Sequence changes in a nanobody against a bacterial cupin

The target is a bacterial Cupin 2 conserved barrel domain-containing protein.

Target sequence: MAKIGKAAAAQHEEAPGFEGHYGEAGGYTIGFESYSEDQDPAPLFKGLPNDRCQCPHWGVVLKGRLIYRYGDGSQDVIEAGEAYYAPPDHTPVFTAGTEVVEFSPSADLATTMQVVMENLEAMGTSM

Starting nanobody, numbered sequentially along the chain: EVQLLESGGGEVQPGGSLRLSCAASGFTSNVSMMSWYRQAPGKQREWVSVIDILNYTAYAESVKGRFTISRDNAKNTLYLQMSSLRAEDTAVYYCVRRPFGVGLSVTDDYRYWGQGTLVTVKP

Folding the sequences together gives this model.
Amino acid sequence: MAKIGKAAAAQHEEAPGFEGHYGEAGGYTIGFESYSEDQDPAPLFKGLPNDRCQCPHWGVVLKGRLIYRYGDGSQDVIEAGEAYYAPPDHTPVFTAGTEVVEFSPSADLATTMQVVMENLEAMGTSM
Amino acid sequence: EVQLLESGGGEVQPGGSLRLSCAASGFTSNVSMMSWYRQAPGKQREWVSVIDILNYTAYAESVKGRFTISRDNAKNTLYLQMSSLRAEDTAVYYCVRRPFGVGLSVTDDYRYWGQGTLVTVKP
Repeated sequence: MAKIGKAAAAQHEEAPGFEGHYGEAGGYTIGFESYSEDQDPAPLFKGLPNDRCQCPHWGVVLKGRLIYRYGDGSQDVIEAGEAYYAPPDHTPVFTAGTEVVEFSPSADLATTMQVVMENLEAMGTSM
Repeated sequence: EVQLLESGGGEVQPGGSLRLSCAASGFTSNVSMMSWYRQAPGKQREWVSVIDILNYTAYAESVKGRFTISRDNAKNTLYLQMSSLRAEDTAVYYCVRRPFGVGLSVTDDYRYWGQGTLVTVKP
């Protein structure tokens, strides 16, 4: 049995408006993410199938709310205290004040993150 | 004082291999994303590869399958294993560190660059 709290997570990422703590257990990546600014990551998914994340997610919104938009034009609005499943072919929208814990199969997440990191590098300033 | 120190460059024959290293020191902020860039004579710098603190990686199309980026957290060192080298891989290779945030599009312009290490692939 493994448990992972924010303080015990092995990996820590932060940027203005965002903080994330990550660990792995049982083939899943577990992320504790906090957003202090609104974020629309849709541009970062360019190049994935349908330009949307194909990694399924399970999670709980701890504070604020999380929006998942799907390929058929529908969406889910998940409020604090609600658990969710985000099937493949989605784009999240984060709002300021939102905290979540989210579980993702690590292999599927790596595929999404490869494209996200390529797009982040492309958006960054060069000399 | 923050530093990025590249090493491992040199001359190699086509089809050969080299391993580049980048030792990071003096950073007090969380380091979540490190990259390799290169600049061939007379050309602009181009991105080569990136790795985050979770070891997720991405590569420029021109090097996929030939280069492998990795990190040794105990040594605060970034690596680039280069194989199947070609003449067009001849360049100065730079180690770059920058903050990274998933779901945030804020890009910190405070990129830190090493001085570079020269890789020459003989014709």

All structures and outcomes here are computed rather than measured, with the effect of each swap inferred from how a model rates the predicted interface.

1. The first round makes the swap V50K in CDR2 of the starting design, which serves as the reference. It is predicted to be strongly deleterious. Val50 rests against target Met117 and Glu121, and with lysine the model finds no reliable binding arrangement. Despite the nearby glutamate, a long, charged side chain probably fits poorly against this helix. The swap is dropped.

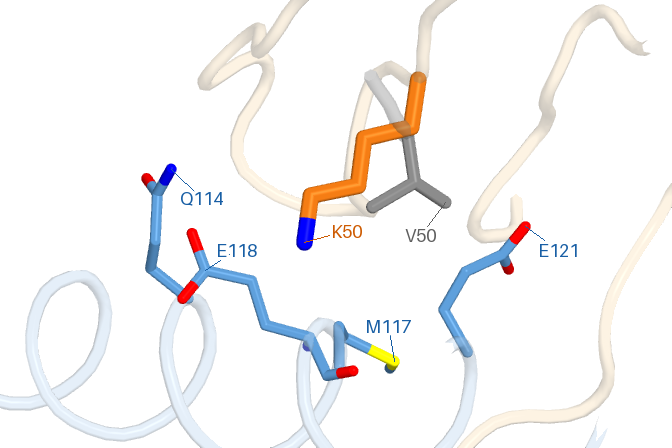
V50K near target Met117 and Glu121, with the old side chain in gray, the new one in orange and target residues in blue. Throughout, dashed lines are the polar contacts of just the one model drawn; a bond that most other predictions lack is treated as absent in the text.

2. Three CDR2 swaps, L54F, T57E and A58H, are together predicted to be strongly deleterious. In the reference, Leu54 lies against target Gln11 and Tyr22, Thr57 grazes target Gln114 and Met117, and Ala58 meets target Gln114 and Glu118. The variant cannot be placed reliably. Added bulk or charge may be responsible, but no single swap can be blamed, and none is kept.

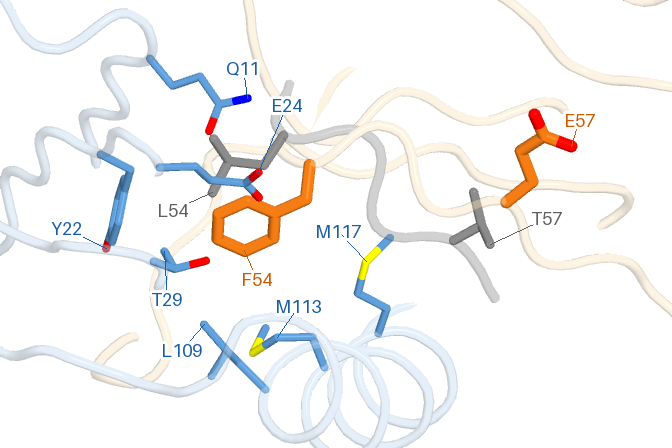
L54F and T57E, with target Gln11, Tyr22, Met113 and Met117.

3. In CDR3, L104F is predicted to be neutral. Leu104 only brushes target Gln39, whereas phenylalanine settles against target Ala15, and binder Met33 gains contact with target Glu121. The extra packing brings no evident advantage, so the reference stands.

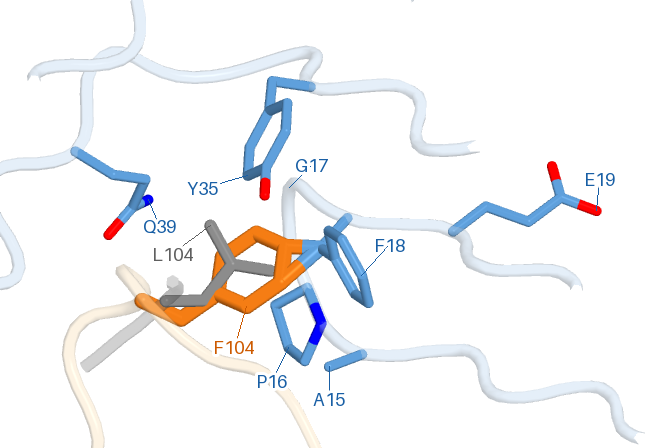
L104F beside target Ala15, Pro16, Phe18 and Gln39.

4. D52K reverses a charge in CDR2, and the predicted effect is strongly deleterious. Asp52 sits against target Met117, while the lysine variant yields no dependable complex. As in round 1, the surface around this methionine seems to accommodate lysine poorly. Aspartate stays.

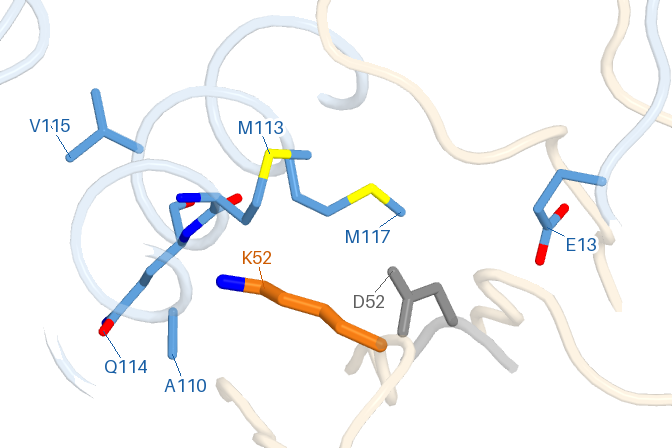
D52K with target Glu13, Met113, Gln114 and Met117.

5. This round combines V50I and L54T in CDR2 with V102K in CDR3, a set predicted to be highly deleterious. Val50 contacts target Met117 and Glu121, Leu54 contacts target Gln11 and Tyr22, and Val102 lightly touches target Tyr35. The swaps enlarge one nonpolar side chain, shorten another and charge the third. Their effects cannot be separated, and the variant, which has no reliable placement, is discarded.

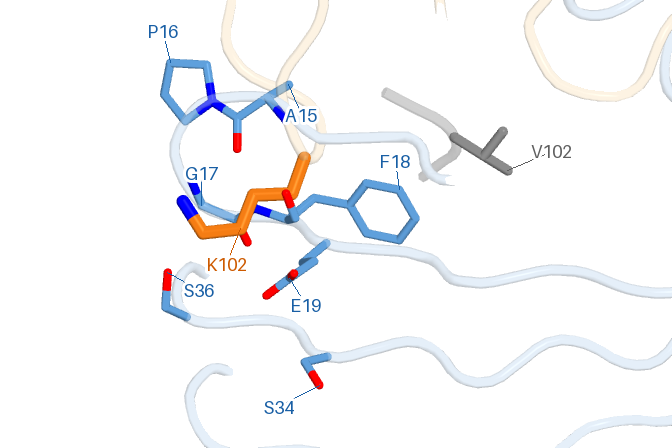
V102K, with the variant overlaid on the reference pose, near target Ala15, Pro16 and Phe18.

6. L54D in CDR2, with F100Y and R111N in CDR3, is predicted to be deleterious. In the reference, Leu54 meets target Gln11 and Tyr22, Phe100 lies against target Glu13, Met113 and Leu120, and Arg111 touches target Gly124. Making two packing residues more polar may be costly, although the variant's contacts are too uncertain to confirm this. The reference is unchanged.

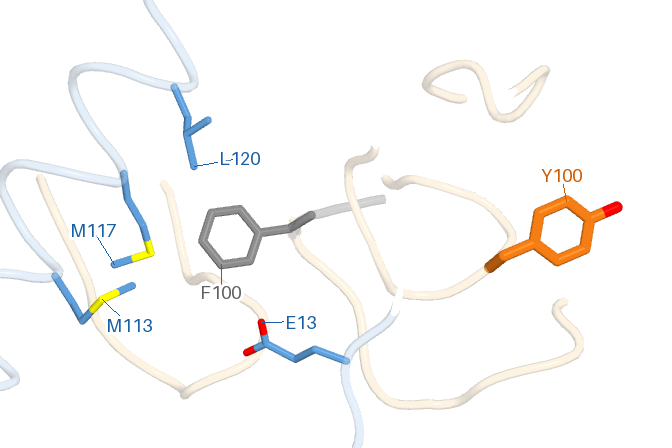
F100Y, with the variant overlaid on the reference pose, among target Glu13, Met113, Met117 and Leu120.

7. Y56F removes a hydroxyl from CDR2 and is predicted to be beneficial. Tyr56 hydrogen-bonds to target Thr29 and presses against target Leu109, Ala110 and Met113. Phenylalanine loses the bond but keeps the packing, and binder Leu104 gains contact with target Leu44. On this nonpolar patch, the hydroxyl's bond may not repay the cost of shedding water. The variant becomes the reference.

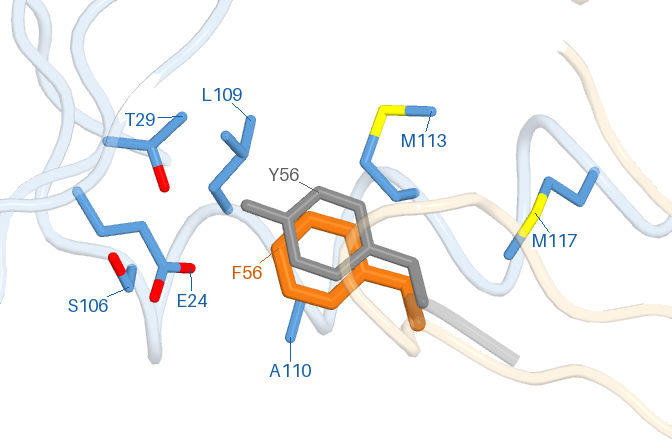
Y56F with target Thr29, Leu109, Ala110 and Met113.

8. For G101S in CDR3, the predicted effect is beneficial. Gly101 grazes target Ala15, Phe18 and Leu120, and serine touches target Ala15, Leu44 and Leu120 just as lightly. Binder Leu104 loses its packing against target Leu44. These contacts do not explain the gain, though replacing glycine may steady the loop. Ser101 is carried forward.

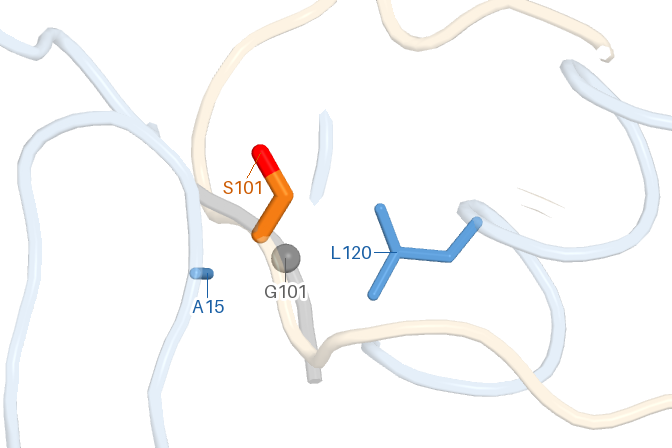
G101S near target Ala15 and Leu120.

9. V31S in CDR1 joins V102P and D108R in CDR3, and the combination is predicted to be beneficial. Position 31 stays in light contact around target His12 and Glu13. Val102 lay against target Gln39, Pro41 and Leu44, with a backbone hydrogen bond to the glutamine. Pro102 instead meets target Phe18, Tyr35 and Phe94, aromatic partners well suited to a proline ring. Arg108 forms a salt bridge with target Glu37, where aspartate had no steady partner. Binder Ile53, Phe100 and Ser101 gain contacts with target Tyr22, Leu44 and Gln39, respectively, while some contacts to target Leu120 and Thr125 disappear. CDR3 appears to reseat, but no swap can be credited alone. All three enter the reference.

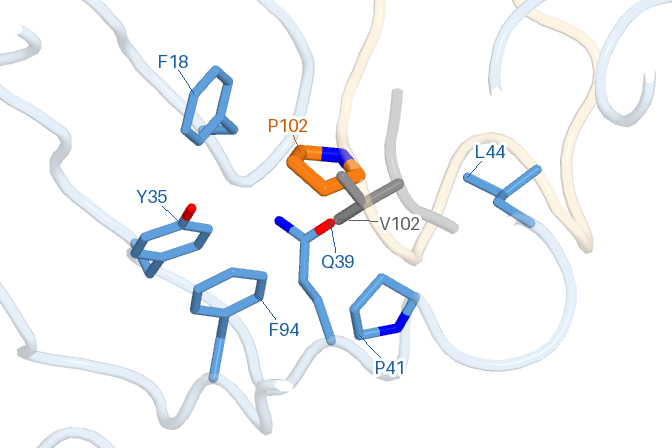
V102P among target Phe18, Tyr35, Gln39, Pro41, Leu44 and Phe94.

10. S101L in CDR3 is predicted to be strongly deleterious. Ser101 now hydrogen-bonds to target Gln39 and the backbone of target Pro16. Leucine has no hydroxyl and needs more room, which may explain why no credible complex emerges. Serine is retained.

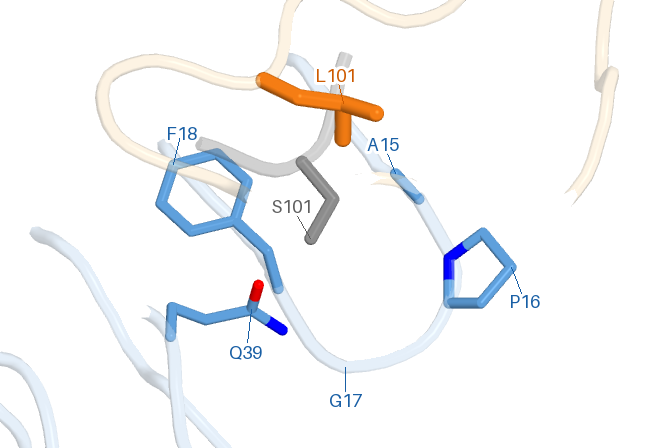
S101L beside target Ala15, Pro16, Phe18 and Gln39.

11. Combining S35K in CDR1 with F100T and D109N in CDR3 has a strongly deleterious predicted effect. Ser35 hydrogen-bonds to target Glu121. Phe100 bonds through its backbone to target Glu13 and nestles against target Leu44, Val116 and Leu120, while binder Asp109 has no steady contact. The variant cannot be positioned with confidence and is dropped. Crowding at 35 and loss of the ring at 100 are both plausible causes.

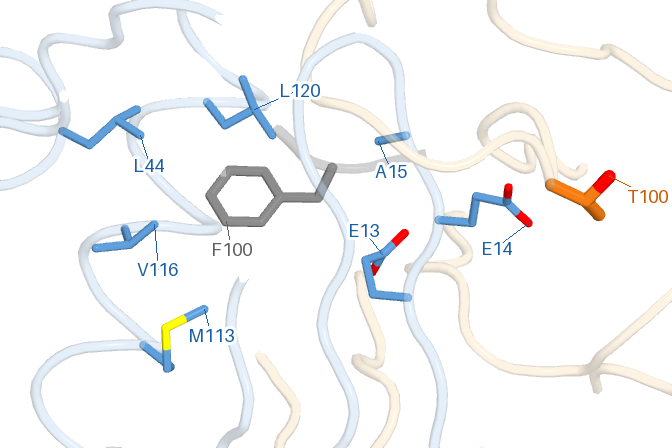
F100T, with the variant overlaid on the reference pose, near target Glu13, Leu44, Val116 and Leu120.

12. The CDR3 swap P102E is predicted to be highly deleterious. Glutamate leaves proline's partners, target Phe18, Tyr35 and Phe94, and lies against target Met113. Binder Phe100 trades target Leu44 for packing against target Glu13 and Met113, and Ser101 loses its bond to target Pro16. The aromatic cluster probably disfavors a carboxylate, and the loop may also miss proline's rigidity. Pro102 stays.

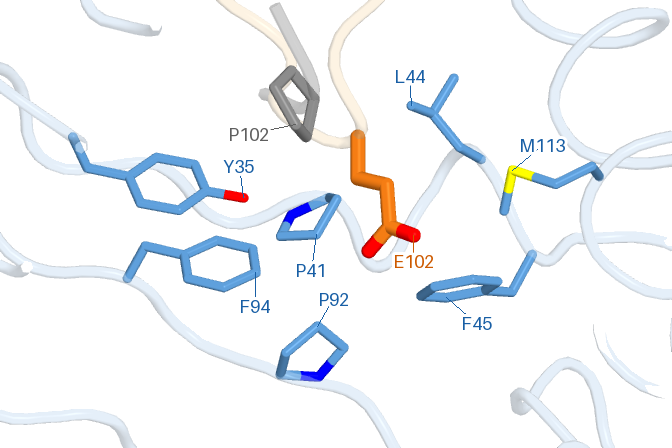
P102E with target Tyr35, Leu44, Phe94 and Met113.

13. For N30I in CDR1, the prediction is neutral. Asn30 skims target Ala10, Gln11 and His12, and isoleucine makes no lasting contact. Binder Ser32 gains a hydrogen bond to target Glu13 and Met33 reaches target Leu120, while framework Trp47 loses target Glu118. Position 30 appears peripheral, and the swap is not adopted.

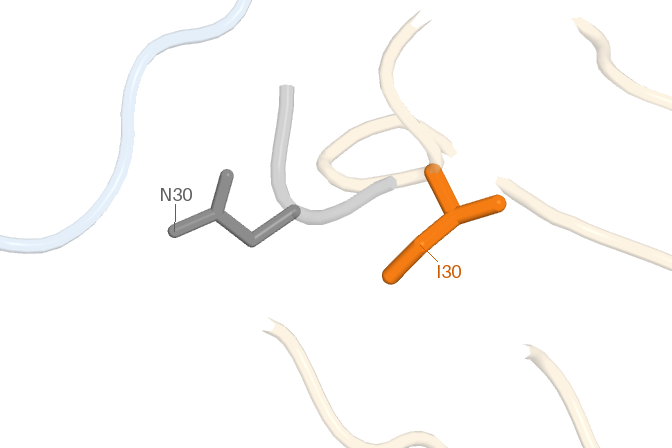
N30I, with the old binder overlaid on the new pose and no target residue near enough to draw.

14. S35E in CDR1, with L104K and R111N in CDR3, is predicted to be strongly deleterious. Ser35 bonds to target Glu121, Leu104 lies along target Glu37 and Gln39, and Arg111 bonds to the backbone of target Gly124. The new glutamate could repel target Glu121, but with three changes and no trustworthy structure this remains conjecture. The reference holds.

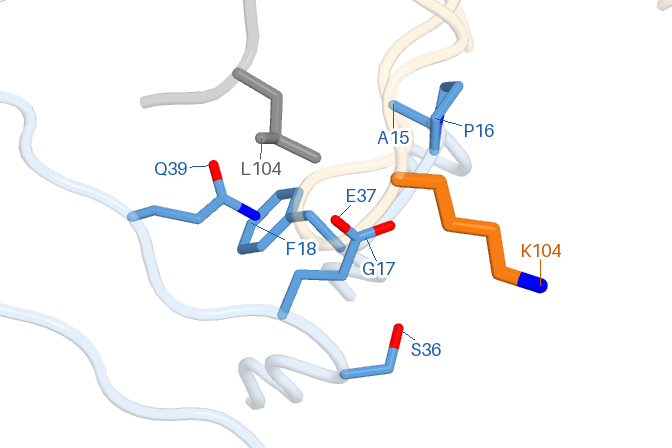
L104K, with the variant overlaid on the reference pose, near target Pro16, Glu37 and Gln39.

15. On its own, L104Y in CDR3 has a strongly deleterious predicted effect. Leucine lies along target Glu37 and Gln39 and bonds to the latter through its backbone, whereas tyrosine moves to target Leu120. Despite some new packing elsewhere, binder Ser101 loses its bond to target Pro16, and Val106 leaves target Pro43. Phenylalanine was tolerated in round 3, so either the hydroxyl or the since-altered loop may account for the difference. Leucine is kept.

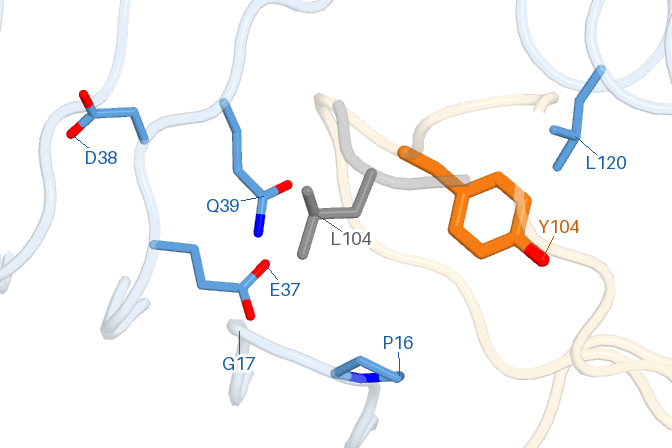
L104Y with target Pro16, Glu37, Gln39 and Leu120.

16. At the same position, L104N is predicted to be deleterious. Asparagine preserves the packing and backbone bond with target Gln39, and adds hydrogen bonds to target Glu37 and the backbone of target Pro16. Leucine's packing against target Glu37 is lost, however, and the new bonds may do little more than replace bonds to water. The reference keeps Leu104.

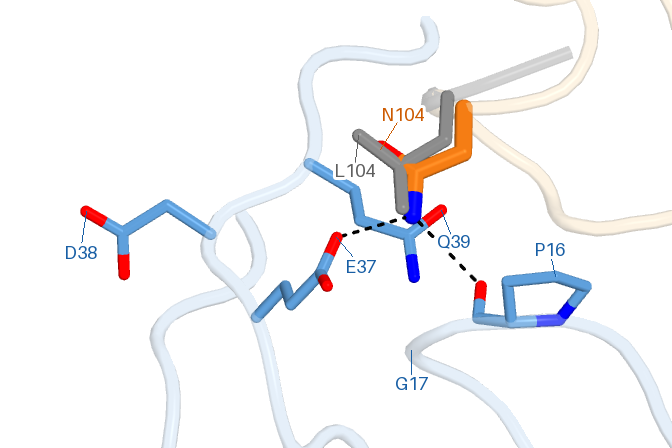
L104N beside target Pro16, Glu37 and Gln39.

17. In CDR2, F56V is predicted to be beneficial. Phe56 covers target Leu109, Ala110 and Met113, while valine contacts target Ala110, Gln114 and Met117. The backbone of binder Thr57 also gains a hydrogen bond to target Gln114. A smaller nonpolar side chain may let CDR2 approach the helix more closely. Val56 passes into the reference.

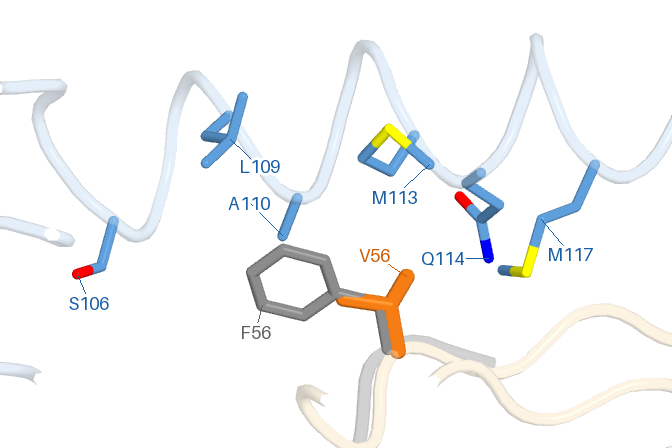
F56V with target Leu109, Ala110, Met113, Gln114 and Met117.

18. F100P in CDR3 is predicted to be strongly deleterious. Phe100 sets its ring against target Leu44, Val116 and Leu120 and makes a backbone bond to target Glu13. Proline removes the aromatic ring and the backbone NH and restricts the chain, any of which could explain why the model finds no convincing complex. The swap is dropped.

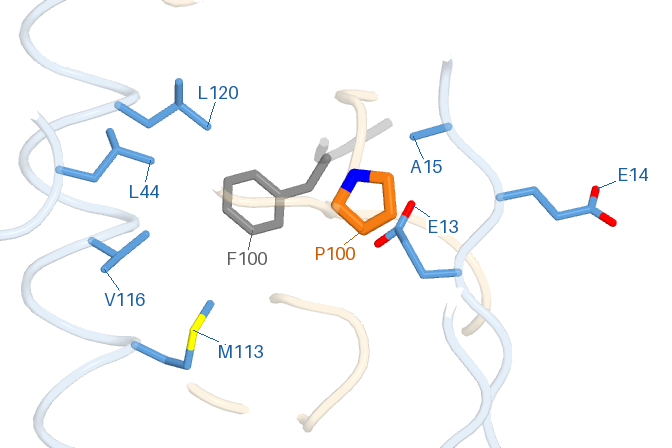
F100P, with the variant overlaid on the reference pose, near target Glu13, Leu44, Val116 and Leu120.

The best design overall is the reference from round 17, carrying V31S, Y56V, G101S, V102P and D108R. Its interface is modelled with confidence and is predicted to be far better than that of the starting nanobody.

Final sequence: EVQLLESGGGEVQPGGSLRLSCAASGFTSNSSMMSWYRQAPGKQREWVSVIDILNVTAYAESVKGRFTISRDNAKNTLYLQMSSLRAEDTAVYYCVRRPFSPGLSVTRDYRYWGQGTLVTVKP

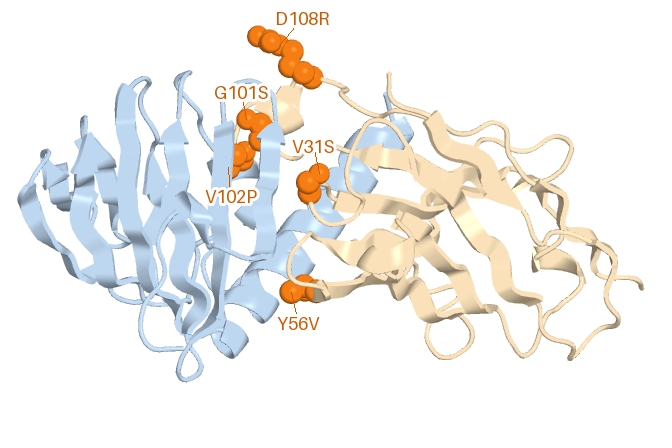
The final complex, with the target in pale blue, the binder in pale orange and side chains that differ from the start as orange spheres.

The predictions favor a binder that fits closely against the target's helical stretch from Ala110 to Glu121. Binder Ser35, Tyr37 and Arg98 give target Glu121 hydrogen bonds and a salt bridge, while binder Trp47, Val50 and Asp52 pack along the helix. Position 56 does best with a compact nonpolar side chain, valine ranking above phenylalanine and phenylalanine above tyrosine.

In CDR3, the favored pattern is an aromatic residue at 100 against target Leu44, Val116 and Leu120, a small hydrogen-bonding residue at 101, proline at 102 against the target's aromatic cluster, and leucine at 104 along target Glu37 and Gln39. Binder Arg108 can pair with target Glu37, but it was never tested alone, and that bridge is not among the final modelled contacts.

The predictions argue against lysine at binder positions 50 or 52, proline at 100, leucine at 101, glutamate at 102, and tyrosine or asparagine at 104. They appear to favor side chains that fit the space and preserve the seating of CDR3 over those that merely offer an opposite charge or another hydrogen bond.